Scientist: This site on the group 1 truncated hemoglobin from Xanthomonas mixes greasy side chains with charges and exposed backbone. How does a minibinder cover the first while finding partners for the rest?

The target is: MNRWLRGCLMCMLCLLGACATTRTQPTLYDELGGQAGIEALVETMLSRIADDQRIVDKFARVNIVMLNARLVQKFCHVADGPCPDTAKSMQQAHQHLAIREGDFNALVEDLNWAMDQQKIPRRTQNRLLARLAAMHGEIVNH

The starting binder is: MSDIERARRFAERLLEQAESLPPGGDRQRALAEILLRYYKQLAEQSPPEERAPFERAKERVERLFNQ

Modelled complex:
């Protein structure tokens, strides 16, 4: 008949188990610094593109007001972020520019430079590049 | 921050870079051509009462061509 005393001890021990049992792994969006981090990354990347003679002319005819927002939304979507216009981001993900293989490599180099300037850890940089490379590989194989 | 304000900040950084380049060089000229298009777009997509800064920035760009 000692069951009643053991029941009281078990209740007391349950109060110690309030650890974060539902920790989600941080998304790539979180690792990039969320919305503010992605905005800073895009601004830095575009500044580097301005100095890149290999590709700067590819941006001469784009709508600059839309370019920043499109890049921010694209990186947000690729990074599993809570993108404000998810339906537009998904629609934009099916549209692609006629980007040649050489142009893509220059864009990746400028992005790598921007990620270094933002002090983004190498592990996080590699996660973003892998996702972007998978998307590019599908486009180029057509 | 609004899409126009982000685009304005990008264009301003680009203009500062272009102004820092050797006068009359090919790279400065290439950036100036891009910047004329950008400030035209910024002005066109802004209310009329907000266009003056972009017209002034466009004048800065035009001076790069006349060096």
């Amino acid at each position: 008949m000692n069951r009643w005393l053991r029941g009281c001890l078990m209740c007391m021990l349950c109060l110690l188990g309030a650890c974060a049992t539902t920790r989600t792994q941080p998304t790539l969006y979180d690792e990039l610094g969320g919305q503010a981090g992605i905005e800073a990354l895009v601004e830095t990347m575009l500044s580097r593109i301005a100095d890149d003679q290999r590709i700067v002319d590819k941006f001469a005819r784009v709508n600059i007001v839309m370019l920043n927002a499109r890049l921010v939304q694209k990186f947000c979507h690729v990074a599993d972020g809570p993108c404000p216009d998810t339906a537009k981001s998904m629609q934009q993900a099916h549209q692609h520019l006629a980007i040649r293989e050489g142009d893509f490599n220059a864009l990746v180099e400028d992005l790598n430079w921007a990620m270094d300037q933002q002090k983004i850890p190498r592990r996080t940089q590699n996660r973003l590049l892998a996702r972007l490379a998978a998307m590019h590989g599908e486009i180029v194989n057509h | 921050m609004s899409d126009i304000e982000r685009a304005r900040r990008f264009a301003e950084r680009l203009l500062e870079q272009a102004e820092s380049l050797p006068p009359g060089g090919d790279r400065q000229r290439a950036l100036a051509e891009i910047l004329l298009r950008y400030y035209k777009q910024l002005a066109e997509q802004s209310p009329p009462e907000e266009r003056a800064p972009f017209e002034r920035a466009k004048e800065r760009v035009e001076r790069l061509f006349n060096q």

Colleague: It lays two helices across the site, the first over the target's Leu46, Ala50 and Ile64, the second along the stretch from Val56 to Val65. Every structure and outcome here is a computed prediction, not an assay result.

Scientist: The binder's Ile34 rests on the target's Val56 and Ala60, while its Arg56, on helix 3, has no steady contact. Is the interaction likely to be reinforced by I34Q+R56E?

Colleague: Yes, likely reinforced, so both replacements are carried forward. Gln34 keeps only the Ala60 contact, and Glu56 stays off the target. Elsewhere, the binder's Met1 and Arg6 meet target Glu43, and its Phe10 reaches Ile49. The new side chains' contacts don't explain the gain.

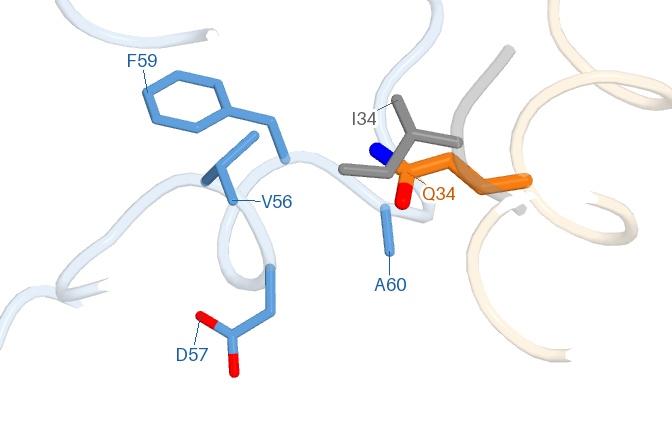
I34Q near the target's Val56, Asp57, Phe59 and Ala60, with the old side chain gray, the new one orange and target residues blue. In every panel, a dashed line is a polar contact in that particular model; the discussion ignores those that don't recur across predictions.

Scientist: Binder Gln34 touches Ala60, and Gln45 hydrogen-bonds to target Asn63 while leaning on Val65. Is Q34M+Q45R a stronger binder than the best design so far?

Colleague: No, it's predicted to be far weaker, with no reliable placement on the target. Methionine gives up a polar amide, and arginine brings bulk and charge beside Val65. Either could be responsible.

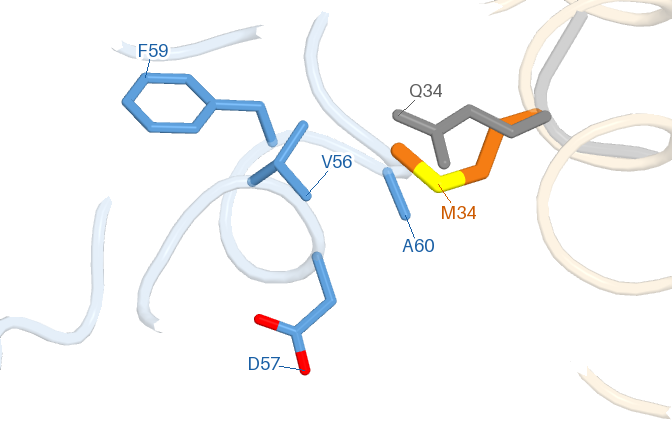
Q34M, overlaid on the earlier pose, with target Val56, Asp57, Phe59 and Ala60.

Scientist: On helix 1, Asp3 lies against the target's Asn68 and Ala69, and Leu14 against its Ala50 and Val56. What's D3E+L14A likely to do to binding?

Colleague: Likely diminish it sharply, and no trustworthy complex emerges. Shrinking leucine to alanine may leave a hydrophobic patch uncovered, though the longer acid could also contribute.

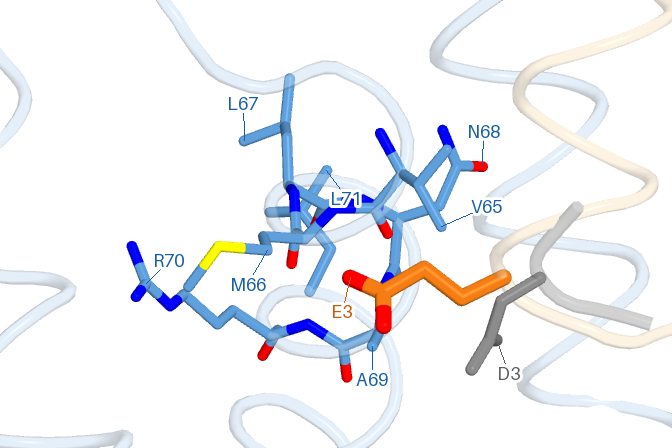
D3E, overlaid on the earlier pose, with the target from Val65 to Leu71.

Scientist: Binder Arg13 lies along the target's Ser47, Ala50 and Asp51, hydrogen-bonding to Ser47's backbone and forming a salt bridge with Asp51. Asp3 sits by Asn68 and Ala69. Is D3M+R13N likely to reinforce the interaction?

Colleague: No, likely undermine it. Met3 touches target Val65 and Ala69, while Asn13 keeps only Ala50. Asparagine is short and neutral, so the lost salt bridge and hydrogen bond are a plausible cost.

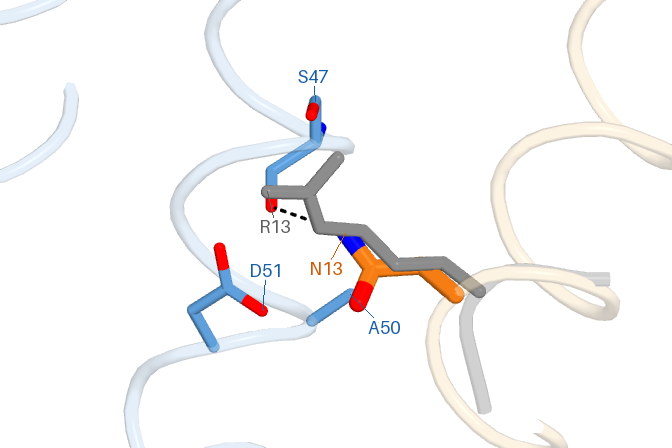
R13N beside target Ser47, Ala50 and Asp51.

Scientist: The binder's Met1 touches Glu43. Its Gln41, on helix 2, contacts target Asn63 and hydrogen-bonds to the backbone of Ile64. Does M1Q+Q41N bind more strongly than the best design so far?

Colleague: No, far more weakly in the prediction, which finds no dependable pose. Asparagine keeps the amide but is a carbon shorter, perhaps too short to reach that backbone. Met1's share is unknown.

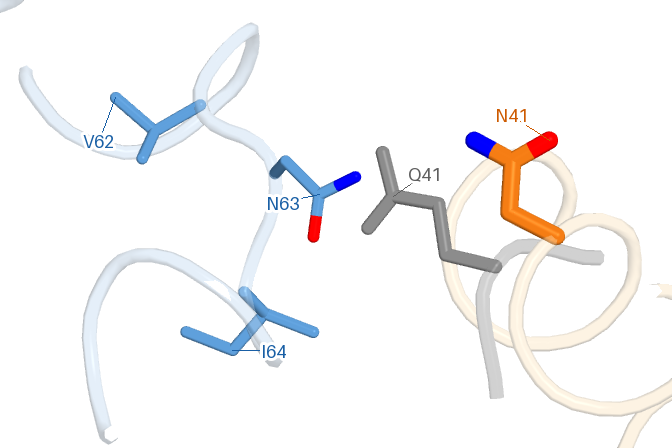
Q41N, overlaid on the earlier pose, with target Val62, Asn63 and Ile64.

Scientist: Binder Ala7 sits against the target's Ile64 and Val65, and Phe10 nestles among Leu46, Ile49, Ala50 and Ile64. What is A7K+F10Y likely to do?

Colleague: Likely diminish binding greatly, leaving the binder's position uncertain. Both replacements push polar groups into greasy surroundings, where shedding water would probably go unrewarded.

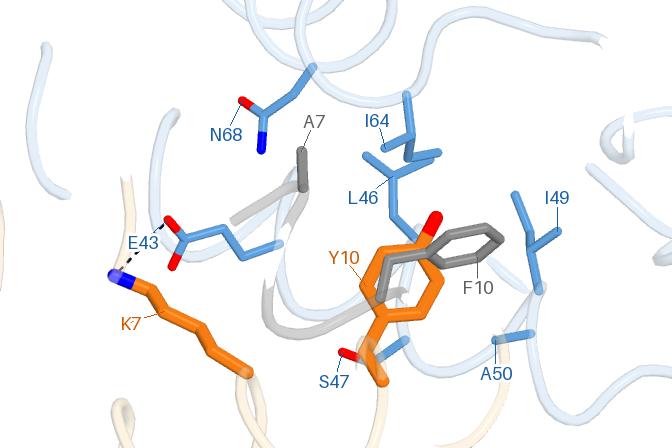
F10Y and A7K with target Glu43, Leu46, Ser47, Ile49, Ala50, Ile64 and Asn68.

Scientist: Binder Gln34 touches Ala60, and Arg37 hydrogen-bonds to that residue's backbone, close to the like charge of target Arg61. Is the interaction likely to be reinforced by Q34L+R37S?

Colleague: No, likely badly undermined, with no convincing docked structure. Serine removes the possible repulsion but probably cannot reach the backbone. Leucine's shape may also fit poorly.

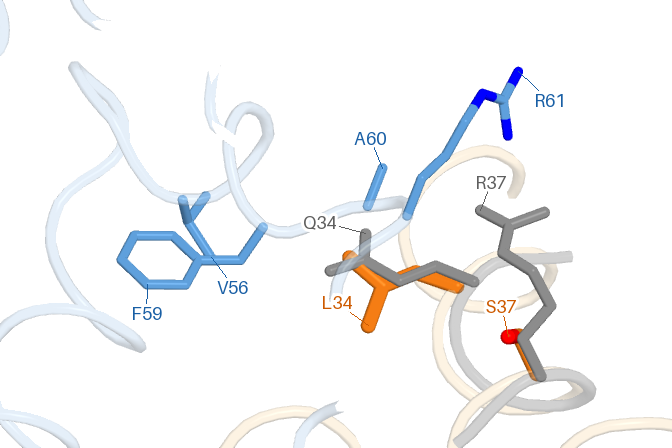
Q34L and R37S with target Val56, Phe59, Ala60 and Arg61.

Scientist: On helix 2, Arg27 rests against the target's Gln53, and Gln34 against its Ala60. Is R27M+Q34R stronger than the best design so far?

Colleague: No, it's predicted to be much weaker, and its placement is unresolved. A positive charge moves from near the target's Asp57 toward its Arg61, which may be unfavorable at both ends.

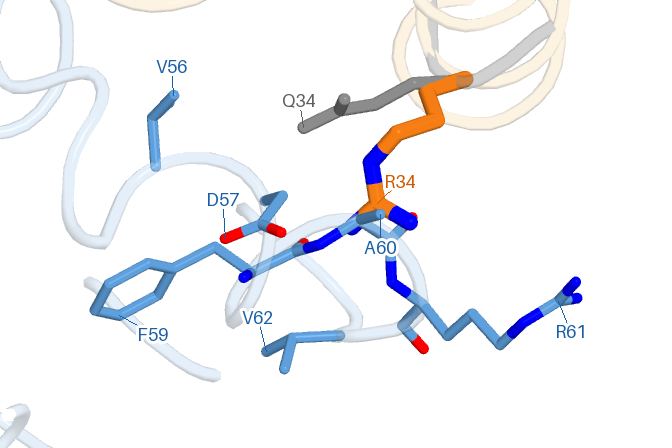
Q34R, overlaid on the earlier pose, with target Val56, Asp57 and Phe59 through Val62.

Scientist: Binder Gln17 hydrogen-bonds to target Asp51 and the backbone of Ala50, while Ala7 meets Ile64 and Val65. What's A7L+Q17F likely to do to binding?

Colleague: Likely diminish it severely. No credible arrangement appears. Phenylalanine cannot replace those hydrogen bonds, and leucine, although greasy like its neighbors, may be too large.

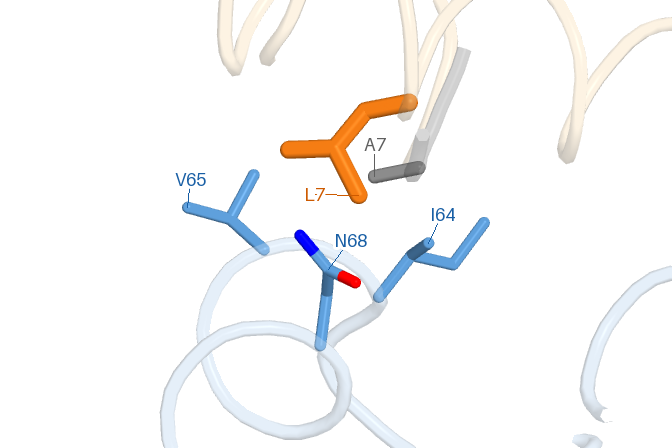
A7L with target Ile64, Val65 and Asn68.

Scientist: The binder's Arg9 only grazes Glu43, and its Gln41 engages Asn63 and the Ile64 backbone. Is R9Y+Q41Y likely to reinforce the interaction?

Colleague: No, likely undermine it heavily, and the pose is in doubt. A rigid ring would struggle to copy glutamine's backbone bonding, though losing a positive charge near Glu43 may matter too.

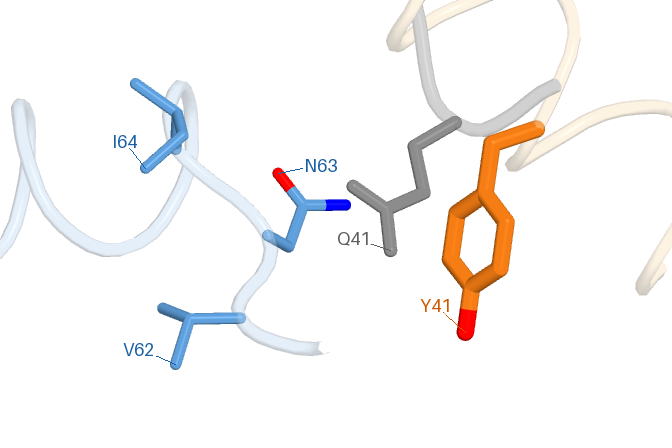
Q41Y with target Val62, Asn63 and Ile64.

Scientist: Binder Tyr38 hydrogen-bonds to the backbone of target Phe59 and leans on Ile64, while Arg13 spans Ser47, Ala50 and Asp51. Is R13A+Y38Q a stronger binder than the best design so far?

Colleague: No, the prediction is far weaker, without a reliable complex. Alanine cannot form the salt bridge, and glutamine lacks tyrosine's ring and reach, so both helices may lose a hold.

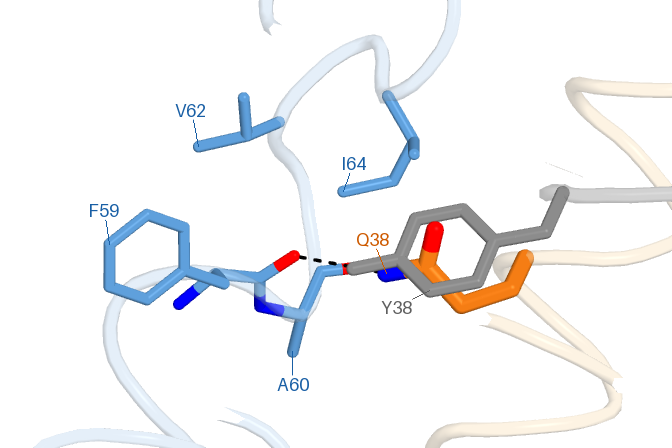
Y38Q with target Phe59, Ala60, Val62 and Ile64.

Scientist: Alongside Tyr38, with its Phe59 and Ile64 contacts, the binder's Leu42 touches target Val65. What would Y38R+L42V likely do?

Colleague: Likely diminish binding steeply, with no settled placement. Arginine can donate hydrogen bonds but puts a charge by Ile64, and valine may fall short of Val65.

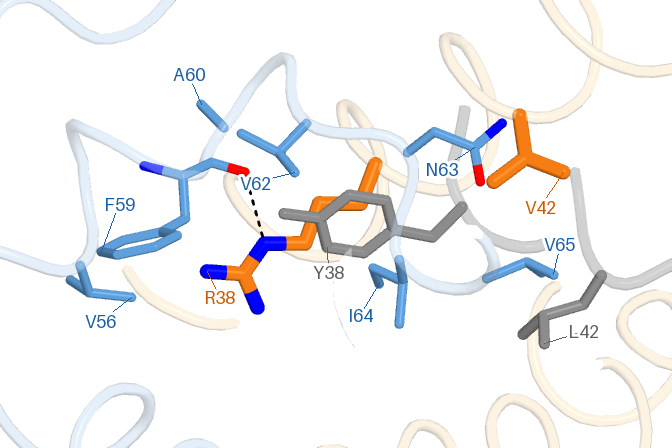
Y38R and L42V with target Val56, Phe59, Ala60 and Val62 through Val65.

Scientist: The binder's Ala30 has no steady contact, and its Gln45 bonds to Asn63 and touches Val65. Is the interaction likely to be reinforced by A30Q+Q45N?

Colleague: Yes, likely reinforced, and both join the best design so far. Gln30 brushes target Asp57, and Asn45 keeps Val65 but loses the Asn63 hydrogen bond. Binder Arg27 gains a salt bridge with Asp57, which may explain the benefit, though neither replacement can be credited alone.

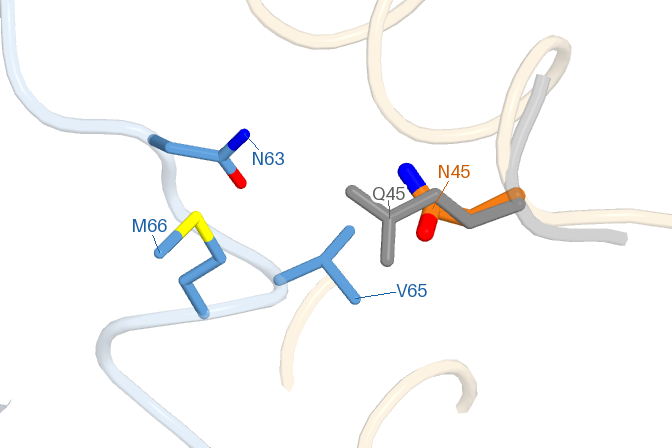
Q45N with target Asn63, Val65 and Met66.

Scientist: Binder Arg27 now pairs with Asp57, and Arg37 bonds to the Ala60 backbone. Does R27L+R37F bind more strongly than this design?

Colleague: No, it's expected to bind far more weakly, and it cannot be placed with confidence. Neither hydrophobic side chain can supply those polar interactions, which probably help hold helix 2.

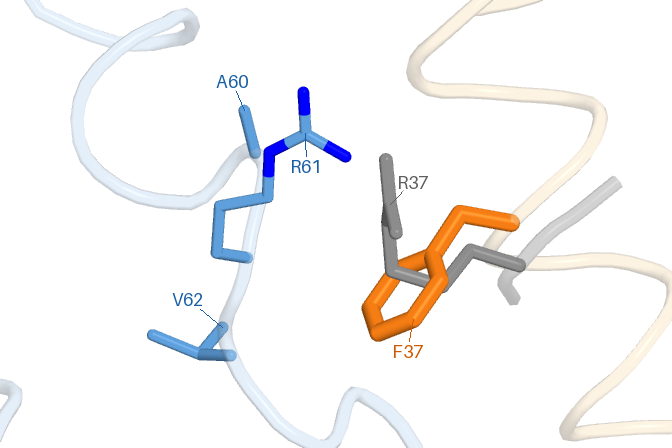
R37F with target Ala60, Arg61 and Val62.

Scientist: The binder's Arg9 now forms a salt bridge with Glu43, and Ala7 still meets Ile64 and Val65. What's A7V+R9I likely to do to binding?

Colleague: Likely diminish it greatly. Val7 adds a contact with target Asn68, but Ile9 merely skims Glu43. Binder Arg6 gains a salt bridge with Glu39 and Asp3 a backbone hydrogen bond with Asn68, while Phe10 loses Ile49, and Met1 and Arg13 lose hydrogen bonds to Glu39 and Ser47. Valine's bulk may shift helix 1, compounding Arg9's lost charge.

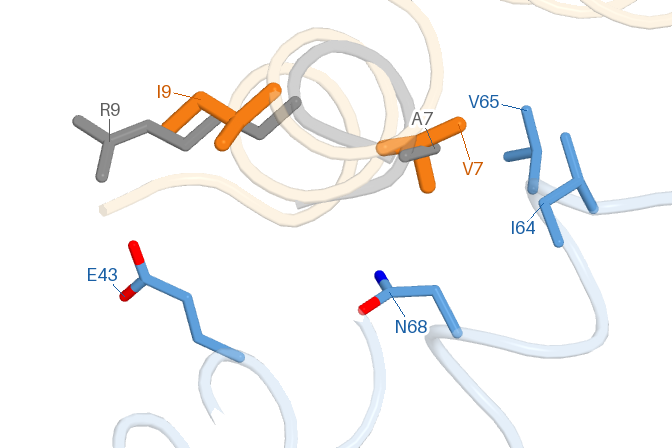
A7V and R9I with target Glu43, Ile64, Val65 and Asn68.

Scientist: The binder's Ile4 makes no steady contact, and its Gln34 touches Ala60. Is I4V+Q34V likely to reinforce the interaction?

Colleague: Yes, likely reinforce it, so both are kept. Val4 lightly touches target Val65, and Val34 stays on Ala60. Binder Arg27 gains a hydrogen bond to Gln53, while Phe10 loses Ile49. Compact valine may suit Ala60, but the longer glutamine also appeared in an improved candidate, so size alone is no explanation.

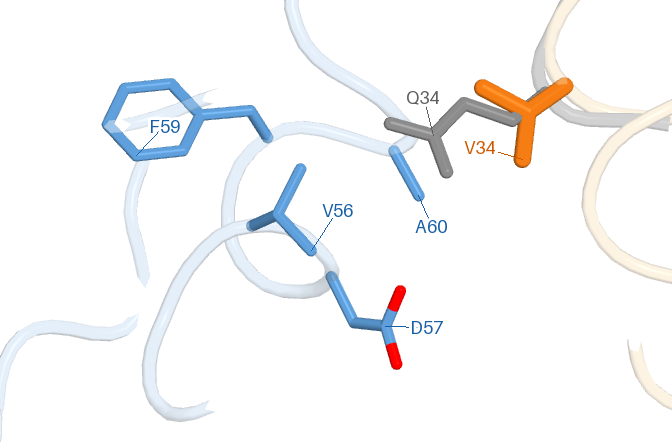
Q34V with target Val56, Asp57, Phe59 and Ala60.

Scientist: Binder Arg6 lies along the target's Glu39 and Glu43 and hydrogen-bonds to Asn68, while Arg37 bonds to the Ala60 backbone. Is R6N+R37A stronger than the best design so far?

Colleague: No, it's predicted to be far weaker, with no dependable pose. Both side chains become short and neutral, probably forfeiting those hydrogen bonds and the attraction to the glutamates.

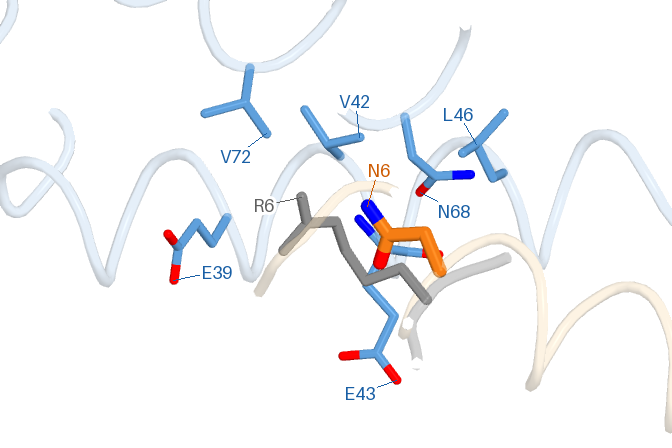
R6N, overlaid on the earlier pose, with target Glu39, Val42, Glu43, Leu46, Asn68 and Val72.

Scientist: Which design comes out best overall?

Colleague: The one carrying I4V+A30Q+I34V+Q45N+R56E. It is predicted to bind far better than the start, with a confidently modelled interface.

Its sequence is: MSDVERARRFAERLLEQAESLPPGGDRQRQLAEVLLRYYKQLAENSPPEERAPFEEAKERVERLFNQ

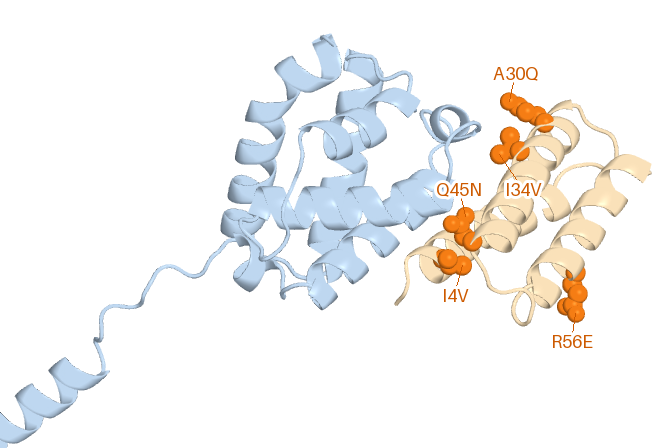
The final complex, with the target pale blue, the binder pale orange and side chains that differ from the start as orange spheres.

Scientist: What does this target want from a binder?

Colleague: Replacements came in pairs, so each position's role is an inference. On helix 1, the predictions favor a hydrophobic center: small Ala7 against the target's Ile64 and Val65, Phe10 over Leu46, Ala50 and Ile64, and Leu14 over Ala50 and Val56. Around it they favor long polar side chains, with Arg6 and Arg9 facing the target's glutamates, and Arg13 and Gln17 engaging Asp51.

On helix 2, they favor Arg27 toward the target's Gln53 and Asp57, and Arg37, Tyr38 and Gln41 hydrogen-bonding to the exposed backbone from Phe59 to Ile64. Valine at 34 and asparagine at 45 are suitable neighbors for Ala60 and Val65. The predictions advise against enlarging Ala7, putting polar groups into the greasy center, stripping the interface arginines of their charge, or changing the reach of the side chains that bond to the target's backbone.